Researcher: The target is an Immunity protein 43 domain-containing protein from Vibrio, possibly just one domain of it: MTHKISDDYFIVSENYKNVNYIVSYDDERDFDILSNGTVASFTPVVFKCFDFISTEKIKPIFDVYVSNDILLSVDFYRKLKSIYLYKCSAVPASVNGSDYIYIHCGNVIDIIDGDKLDFEILSSIPIEKRIIFKPSEDSMTYLFHKSFINNVLNGGDLQSGKVISASKWTMEWMLS

The starting design is a 69-residue minibinder: SSSGGFFTREDIEMLLFHIVAVYAKKNLGLKLDPNDLSLDDPEVQEIIEELIKKYKHSIVDQAYRSLKR

Predicted complex (target, then binder):
Amino acid sequence: MTHKISDDYFIVSENYKNVNYIVSYDDERDFDILSNGTVASFTPVVFKCFDFISTEKIKPIFDVYVSNDILLSVDFYRKLKSIYLYKCSAVPASVNGSDYIYIHCGNVIDIIDGDKLDFEILSSIPIEKRIIFKPSEDSMTYLFHKSFINNVLNGGDLQSGKVISASKWTMEWMLS
Amino acid sequence: SSSGGFFTREDIEMLLFHIVAVYAKKNLGLKLDPNDLSLDDPEVQEIIEELIKKYKHSIVDQAYRSLKR
């Protein structure tokens, strides 16, 4: 029995069942410039975070936040020292004044085949070039290689989010 | 439909309406059933607009734009 590439990939998502806060980009700069590789600003990228119920600013306690944006606590980012993230940029970030790292991922590997993902397309791509990628230009989420999951996310045990095998993912799971 | 990458149009609707229902319950005291929501409902549109304009909720913004296509 041969190893399937799909078994090496995971989706990380916010826990949408218990949405208790909003994390939003709150910077006057256009972060899309970073994806073009034309400007790298080292002034922290500003995000705001507040509680849905109280509408008060909250101290973010997440180690990992993944939506359209990838945010890592500084401690979790340090775990990347042994992993090169191809076509990603790590930029200092602030979430309500707390220090984070914004990971901008410009790595698109189109593996869409109709209404499913064709992971066999990845067989011709070295692993170091597909640690994190978007499965299409328009993807609303990312695919993470197990090396990222194991080294950075401590095997996928998150306080505020969740991790599932890409082969088992459904929208129902994402919303549960 | 593939307007949101590998998410189907139905997936995008489920995501958007779930967020709307959670927001409505927690912030407005409204008990909306995400399976019964419609983009044509002015109440739903008002919540989406607030999430996009006031809170700059990027997932809601992207989902809404994908569904309006």
């Amino acid at each position: 029995m041969t190893h399937k590439i799909s078994d090496d990939y995971f989706i990380v998502s916010e826990n949408y069942k218990n949405v208790n806060y909003i994390v939003s980009y709150d910077d006057e700069r256009d972060f899309d410039i970073l994806s073009n590789g034309t400007v790298a600003s080292f002034t922290p990228v500003v995000f705001k975070c507040f509680d849905f119920i109280s509408t008060e600013k909250i101290k973010p306690i997440f180690d990992v936040y993944v939506s359209n944006d990838i945010l890592l606590s500084v401690d979790f980012y340090r775990k990347l020292k042994s992993i090169y993230l191809y076509k990603c940029s790590a930029v200092p970030a602030s979430v309500n004044g707390s220090d984070y790292i914004y990971i901008h991922c410009g790595n698109v590997i189109d593996i869409i085949d109709g209404d499913k993902l064709d992971f066999e397309i990845l067989s011709s791509i070295p692993i170091e070039k597909r640690i994190i990628f978007k499965p299409s230009e328009d993807s609303m989420t990312y695919l993470f290689h197990k090396s990222f999951i194991n080294n950075v996310l401590n095997g996928g045990d998150l306080q505020s989010g969740k991790v599932i095998s890409a082969s088992k993912w459904t929208m129902e799971w994402m919303l549960s | 439909s593939s307007s949101g990458g590998f998410f189907t149009r139905e997936d995008i609707e489920m995501l958007l309406f779930h967020i709307v229902a959670v927001y409505a319950k927690k912030n407005l005291g409204l008990k909306l059933d995400p399976n019964d929501l419609s983009l044509d409902d002015p109440e739903v549109q008002e919540i989406i607009e607030e999430l996009i304009k006031k809170y700059k909720h990027s997932i809601v913004d992207q989902a809404y734009r994908s569904l309006k296509r």

How does it sit?

Modeller: All structures and binding effects here are computed predictions, not measurements. The binder's F6 and F7, in its opening loop, lie against a largely hydrophobic patch that includes target L117, M140, W169 and M171. Helix 1 runs from target M171 past Y16 to F52 and I53. Binder Y55 and H57 cover target I22, and helix 3 returns to target M140.

Researcher: What does I to Y at position 19 do? This helix 1 isoleucine rests against target Y16.

Modeller: The predicted effect is negative. The tyrosine meets target F52 instead, and although binder A63 gains contact with target M140, binder V22 loses target V19. The larger ring may disturb how helix 1 sits.

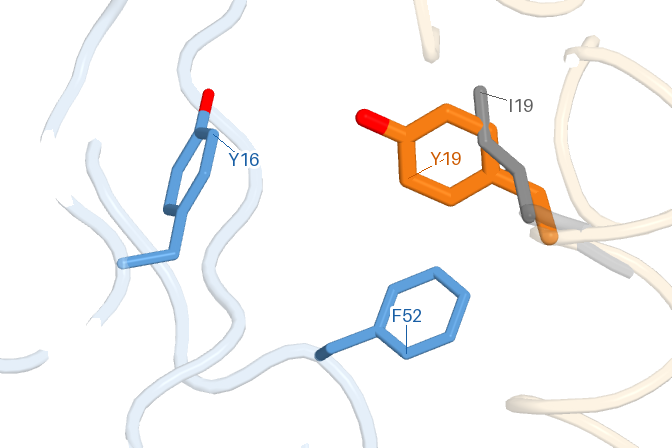
I to Y at position 19, with the old side chain gray, the new one orange, and target Y16 and F52 blue. Throughout, dashed lines are the polar contacts of just the one model drawn; the description keeps to bonds found in a majority of the models.

Researcher: The next round combines S to R at position 2, F to L at position 6 and Q to R at position 62. S2 has no steady partner, F6 touches target I11, L117, P135, T141 and W169, and Q62 hydrogen-bonds to target N68 and D138 while touching M140.

Modeller: The predicted effect is about neutral, so the starting design remains the incumbent. R2 reaches target I112 and D115, and R62 adds a hydrogen bond to the target S139 backbone, but L6 keeps only target I11 and L117. Gains and losses may cancel.

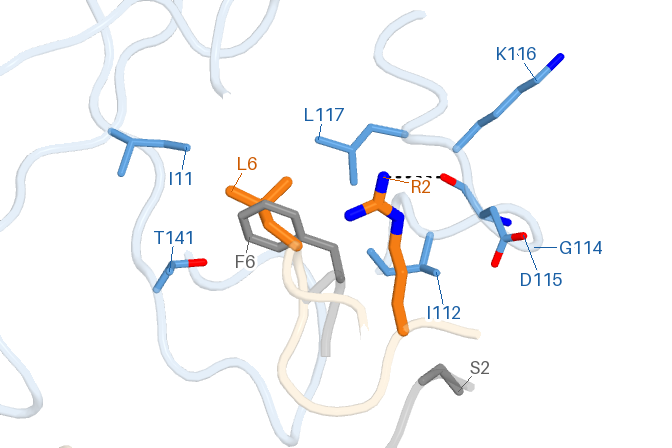
F to L at position 6 and S to R at position 2, with target I11, I112, D115 and L117.

Researcher: What about I to R at position 19, again replacing the isoleucine against target Y16?

Modeller: That is predicted to bind worse. Arginine keeps target Y16 and adds F52, but binder H18 loses its hydrogen bond to the target Y16 backbone, and binder V22 again leaves target V19. Both longer replacements cost neighboring contacts, which suggests a compact side chain fits best.

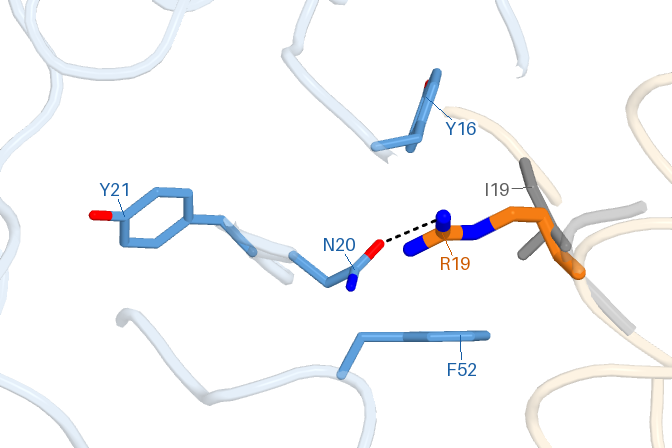
I to R at position 19, with target Y16 and F52.

Researcher: Take M to E at position 14, N to F at position 27 and L to Y at position 51. M14 lies against target M171, E172 and L175, N27 hydrogen-bonds to the target F52 backbone, and L51, in helix 2, grazes target I22.

Modeller: The calculation strongly disfavors this set and gives no reliable placement for the binder. Glutamate might be repelled by target E172, and phenylalanine cannot make the asparagine's side-chain hydrogen bond, but the effects cannot be separated.

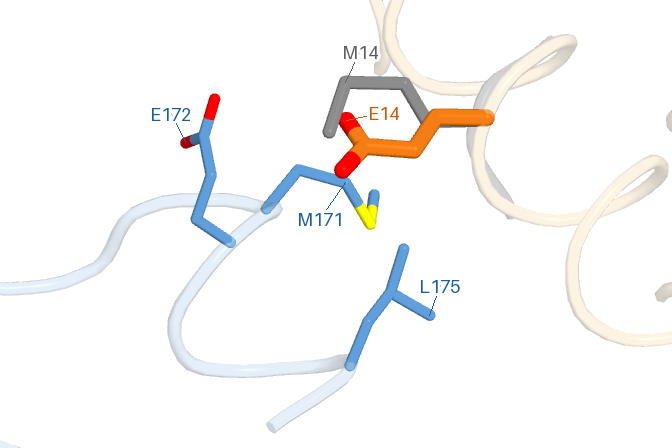
M to E at position 14, laid onto the earlier design's pose, with target M171, E172 and L175.

Researcher: And I to H at position 59? This helix 3 residue contacts target S67 and M140.

Modeller: It is disfavored by the calculation. Histidine retains target S67 but loses M140, perhaps because a polar ring suits methionine less well. Binder K56 gains a salt bridge to target D26, while the hydrogen bond from binder H18 and the contact from binder V22 disappear.

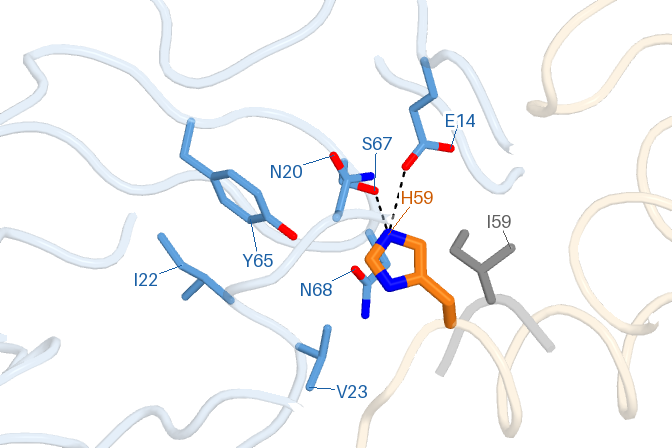
I to H at position 59, with target I22, S67 and N68.

Researcher: Further along helix 3 comes A to L at position 63, where alanine only brushes target M140.

Modeller: The predicted effect is positive, and this becomes the incumbent. Leucine settles against target M140, plausibly filling hydrophobic space that a methyl group cannot. The pose also shifts. Binder H18 gains a hydrogen bond to the target K17 backbone, and binder K56 and H57 engage target Y25. In exchange, hydrogen bonds to target F52 and S24 go, as does the packing of binder H18 against target Y16. The benefit may therefore extend beyond one contact.

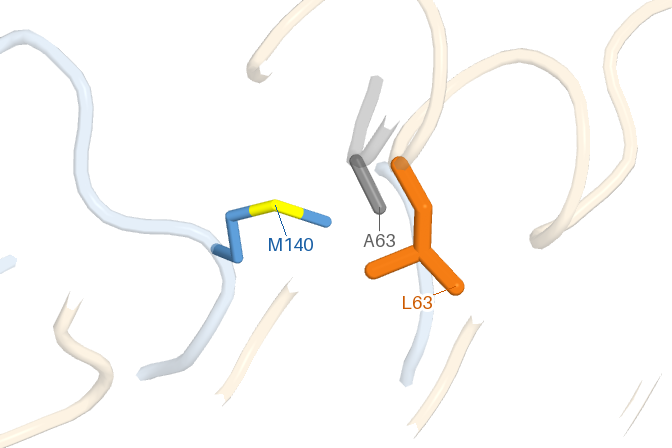
A to L at position 63, with target M140.

Researcher: With L63 carried forward, consider L to S at position 15, K to L at position 26 and S to A at position 58. L15 touches target Y16 and M171, K26 target I53, and the loop residue S58 target I22.

Modeller: This variant is predicted to bind far worse, and its position on the target is uncertain. Serine could leave a hydrophobic gap between target Y16 and M171, though this round does not isolate that substitution.

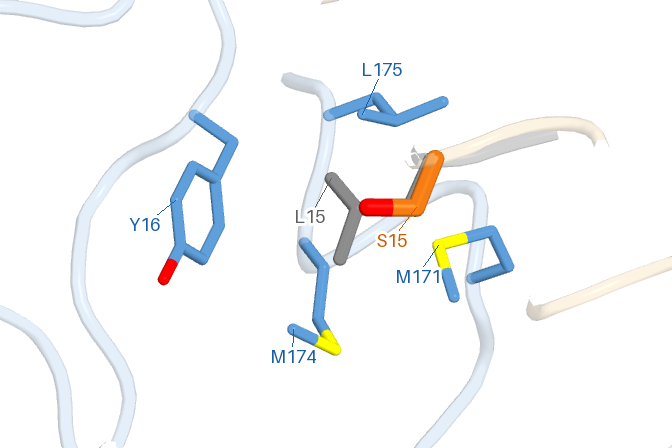
L to S at position 15, laid onto the earlier design's pose, with target Y16 and M171.

Researcher: How about D to N at position 11, Q to R at position 62 and S to R at position 66? D11 sits against target W169 and M171. Q62 now hydrogen-bonds to the backbone of target S67 and N68 and touches M140, which binder S66 just reaches.

Modeller: The predicted effect is strongly negative, with no dependable binding geometry. Two arginines a turn apart may crowd or repel each other. R62 appeared earlier in a neutral combination, so it cannot simply take the blame.

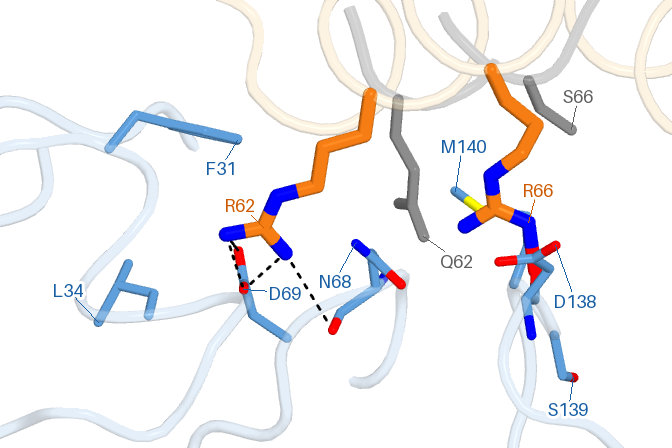
Q to R at position 62 and S to R at position 66, with target N68, D138 and M140.

Researcher: Next are F to Y at position 7, L to F at position 51 and Q to E at position 62. F7 nestles among target M140, W169, M171 and M174, L51 now touches target F52, and Q62 has those same backbone bonds.

Modeller: They are heavily disfavored by the calculation, and no trustworthy pose emerges. A hydroxyl among nonpolar residues could be costly, as could losing glutamine's hydrogen-bond donor, but neither is tested alone.

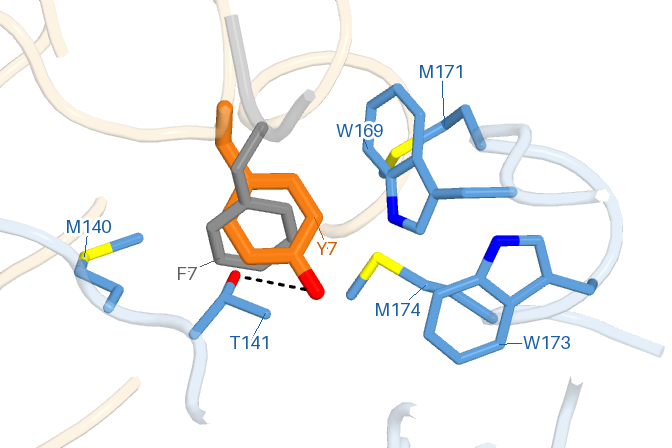
F to Y at position 7, with target M140, W169, M171 and M174.

Researcher: What does K to L at position 26 do by itself? The lysine, on helix 1, leans on target I53.

Modeller: Predicted binding is much worse, and the binder has no well-defined placement. This substitution could thus be enough to explain the earlier triple that contained it, leaving the changes at positions 15 and 58 unjudged.

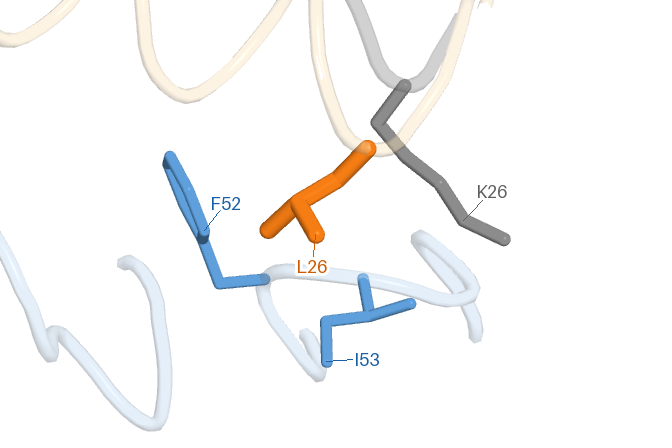
K to L at position 26, with target F52 and I53.

Researcher: Another round has F to I at position 6, H to Y at position 18 and K to F at position 54. F6 contacts target I11, L117, T141 and W169, H18 hydrogen-bonds to the backbone of target Y16 and K17, and K54 skims target T55.

Modeller: The predicted effect is large and negative. I6 touches only target I112 and L117, Y18 lies against target Y16 and L175 without either hydrogen bond, and F54 finds no steady partner. Binder V22 and L51 also lose contacts. The missing hydrogen bonds are one plausible cause among several.

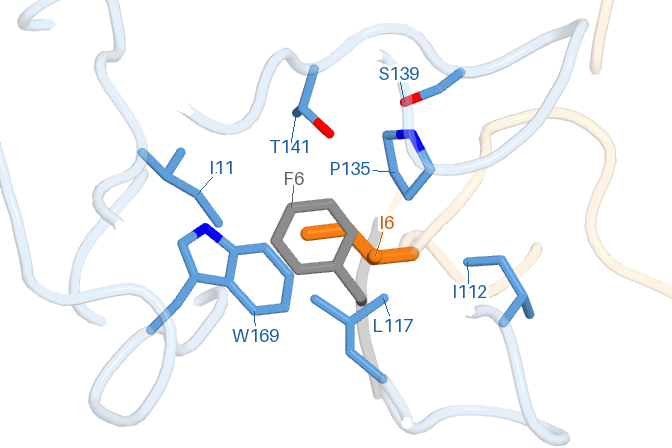
F to I at position 6, with target I11, I112, L117 and W169.

Researcher: And K to M at position 26, beside target I53?

Modeller: The calculation strongly disfavors it, leaving the pose unresolved. Methionine is long and unbranched like lysine, so together with the leucine result this suggests the charged tip matters. The contact with target I53 does not explain why.

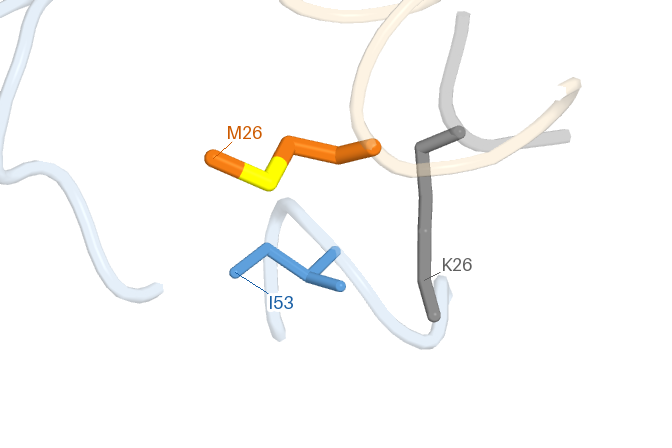
K to M at position 26, with target I53.

Researcher: Consider G to N at position 5, D to F at position 11 and M to I at position 14. G5 lightly touches target D115 and W169, D11 meets target W169 and M171, and M14 rests on target M171.

Modeller: Together they are predicted to bind far worse. N5 makes only glancing contacts, F11 touches target M171 and M174, and I14 has no steady partner. Binder F7 and L15 both lose target M171, and binder H18 loses its bond to target Y16. The combination seems to disrupt the cluster around that methionine.

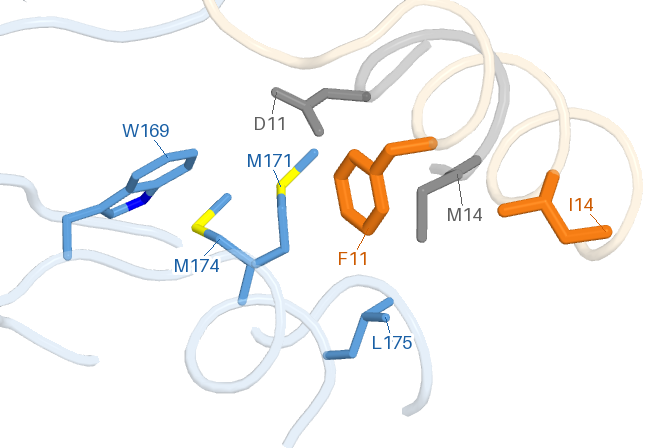
D to F at position 11 and M to I at position 14, with target W169, M171, M174 and L175.

Researcher: What if the only substitution is M to Y at position 14, against target M171?

Modeller: The predicted effect is negative. Tyrosine contacts target L175 instead, while binder D11 loses target W169 and binder L15 loses target M171. A rigid ring probably fits here less easily than flexible methionine.

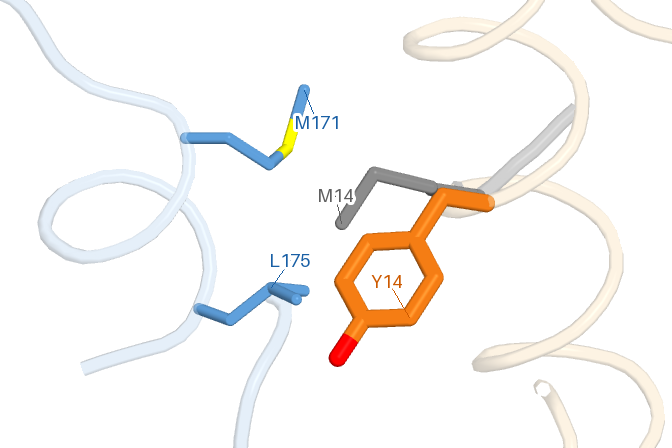
M to Y at position 14, with target M171 and L175.

Researcher: In the opening loop, take S to R at position 2, F to L at position 6 and F to W at position 7. S2 has no steady contact, F6 touches target I11, L117, T141 and W169, and F7 touches target M140, W169, M171 and M174.

Modeller: This set is favored by the calculation, and all three substitutions enter the incumbent. R2 lies against target W169, L6 contacts target D115, K116 and L117, and W7 keeps the phenylalanine's partners. The larger indole may fill that patch better. However, the earlier neutral round with R2 and L6 also had R62 and lacked L63, so tryptophan cannot take sole credit.

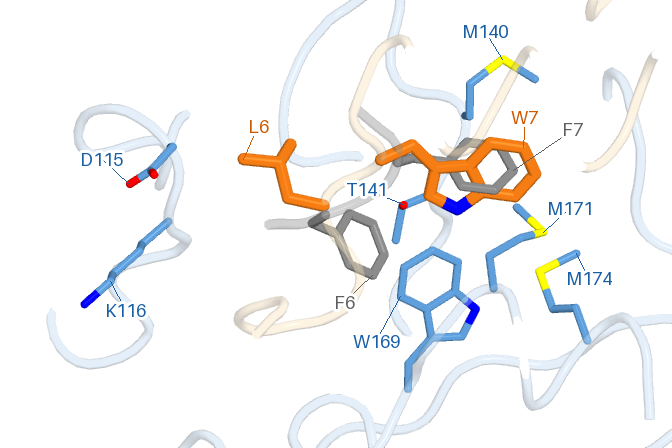
F to L at position 6 and F to W at position 7, with target K116, M140, W169 and M171.

Researcher: On that background, what about M to W at position 14, where methionine still touches target M171?

Modeller: It is predicted to bind much worse. Like tyrosine, tryptophan switches to target L175 and costs binder D11 and L15 the same contacts. Binder W7 gains target Y16, but binder H18 loses its hydrogen bond there. Bulk at this position appears to unseat its neighbors.

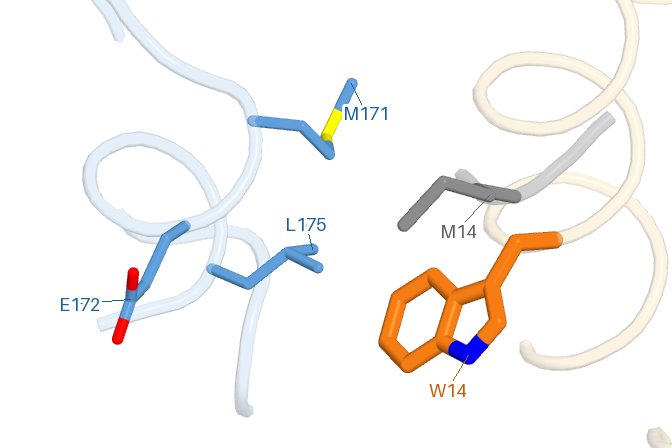
M to W at position 14, with target M171, E172 and L175.

Researcher: What happens with L to K at position 6, L to F at position 15 and Y to I at position 55? L6 lies along target D115 to L117, L15 touches target Y16 and M171, and Y55 contacts target I22, F50 and F52.

Modeller: The predicted effect is strongly negative, with no reliable pose to inspect. Added charge, crowding on helix 1 or the lost aromatic ring could each contribute.

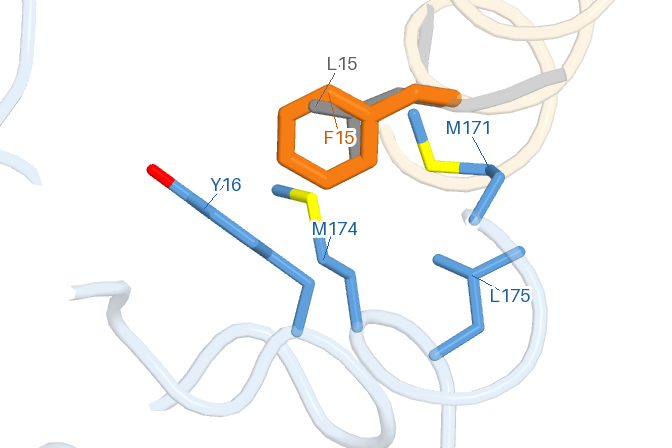
L to F at position 15, laid onto the earlier design's pose, with target Y16 and M171.

Researcher: Which design comes out best overall?

Modeller: The one carrying R2, L6, W7 and L63, which has a confidently modelled interface and is predicted to bind far better than the start: SRSGGLWTREDIEMLLFHIVAVYAKKNLGLKLDPNDLSLDDPEVQEIIEELIKKYKHSIVDQLYRSLKR

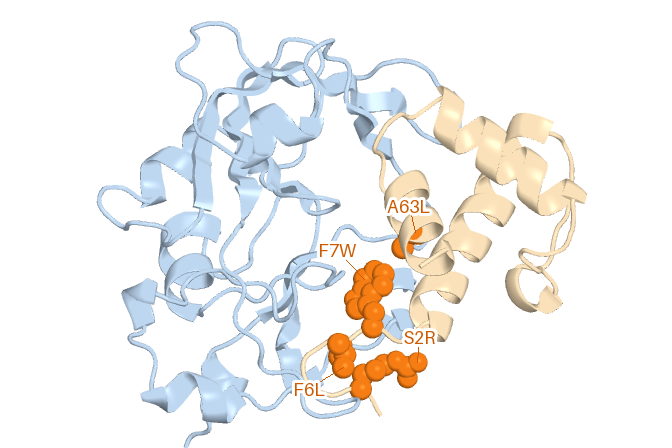
The final complex, with the target pale blue, the binder pale orange and side chains that differ from the start as orange spheres.

Researcher: So what does this target want from a binder?

Modeller: The predictions favor hydrophobic coverage of target M140, W169 and M171, with leucine at binder position 63 and tryptophan at 7, the latter alongside R2 and L6. On the binder's helix 1, they favor flexible M14, compact I19 and charged K26, and at position 59 isoleucine over histidine. Binder L15 and Y55 supply nonpolar contacts and H18 and Q62 bond to the target backbone, though these are changed only in combinations. The predictions argue against aromatic rings at 14, long side chains at 19 and nonpolar replacements at 26, and against gaining a contact at the expense of the neighbors' fit.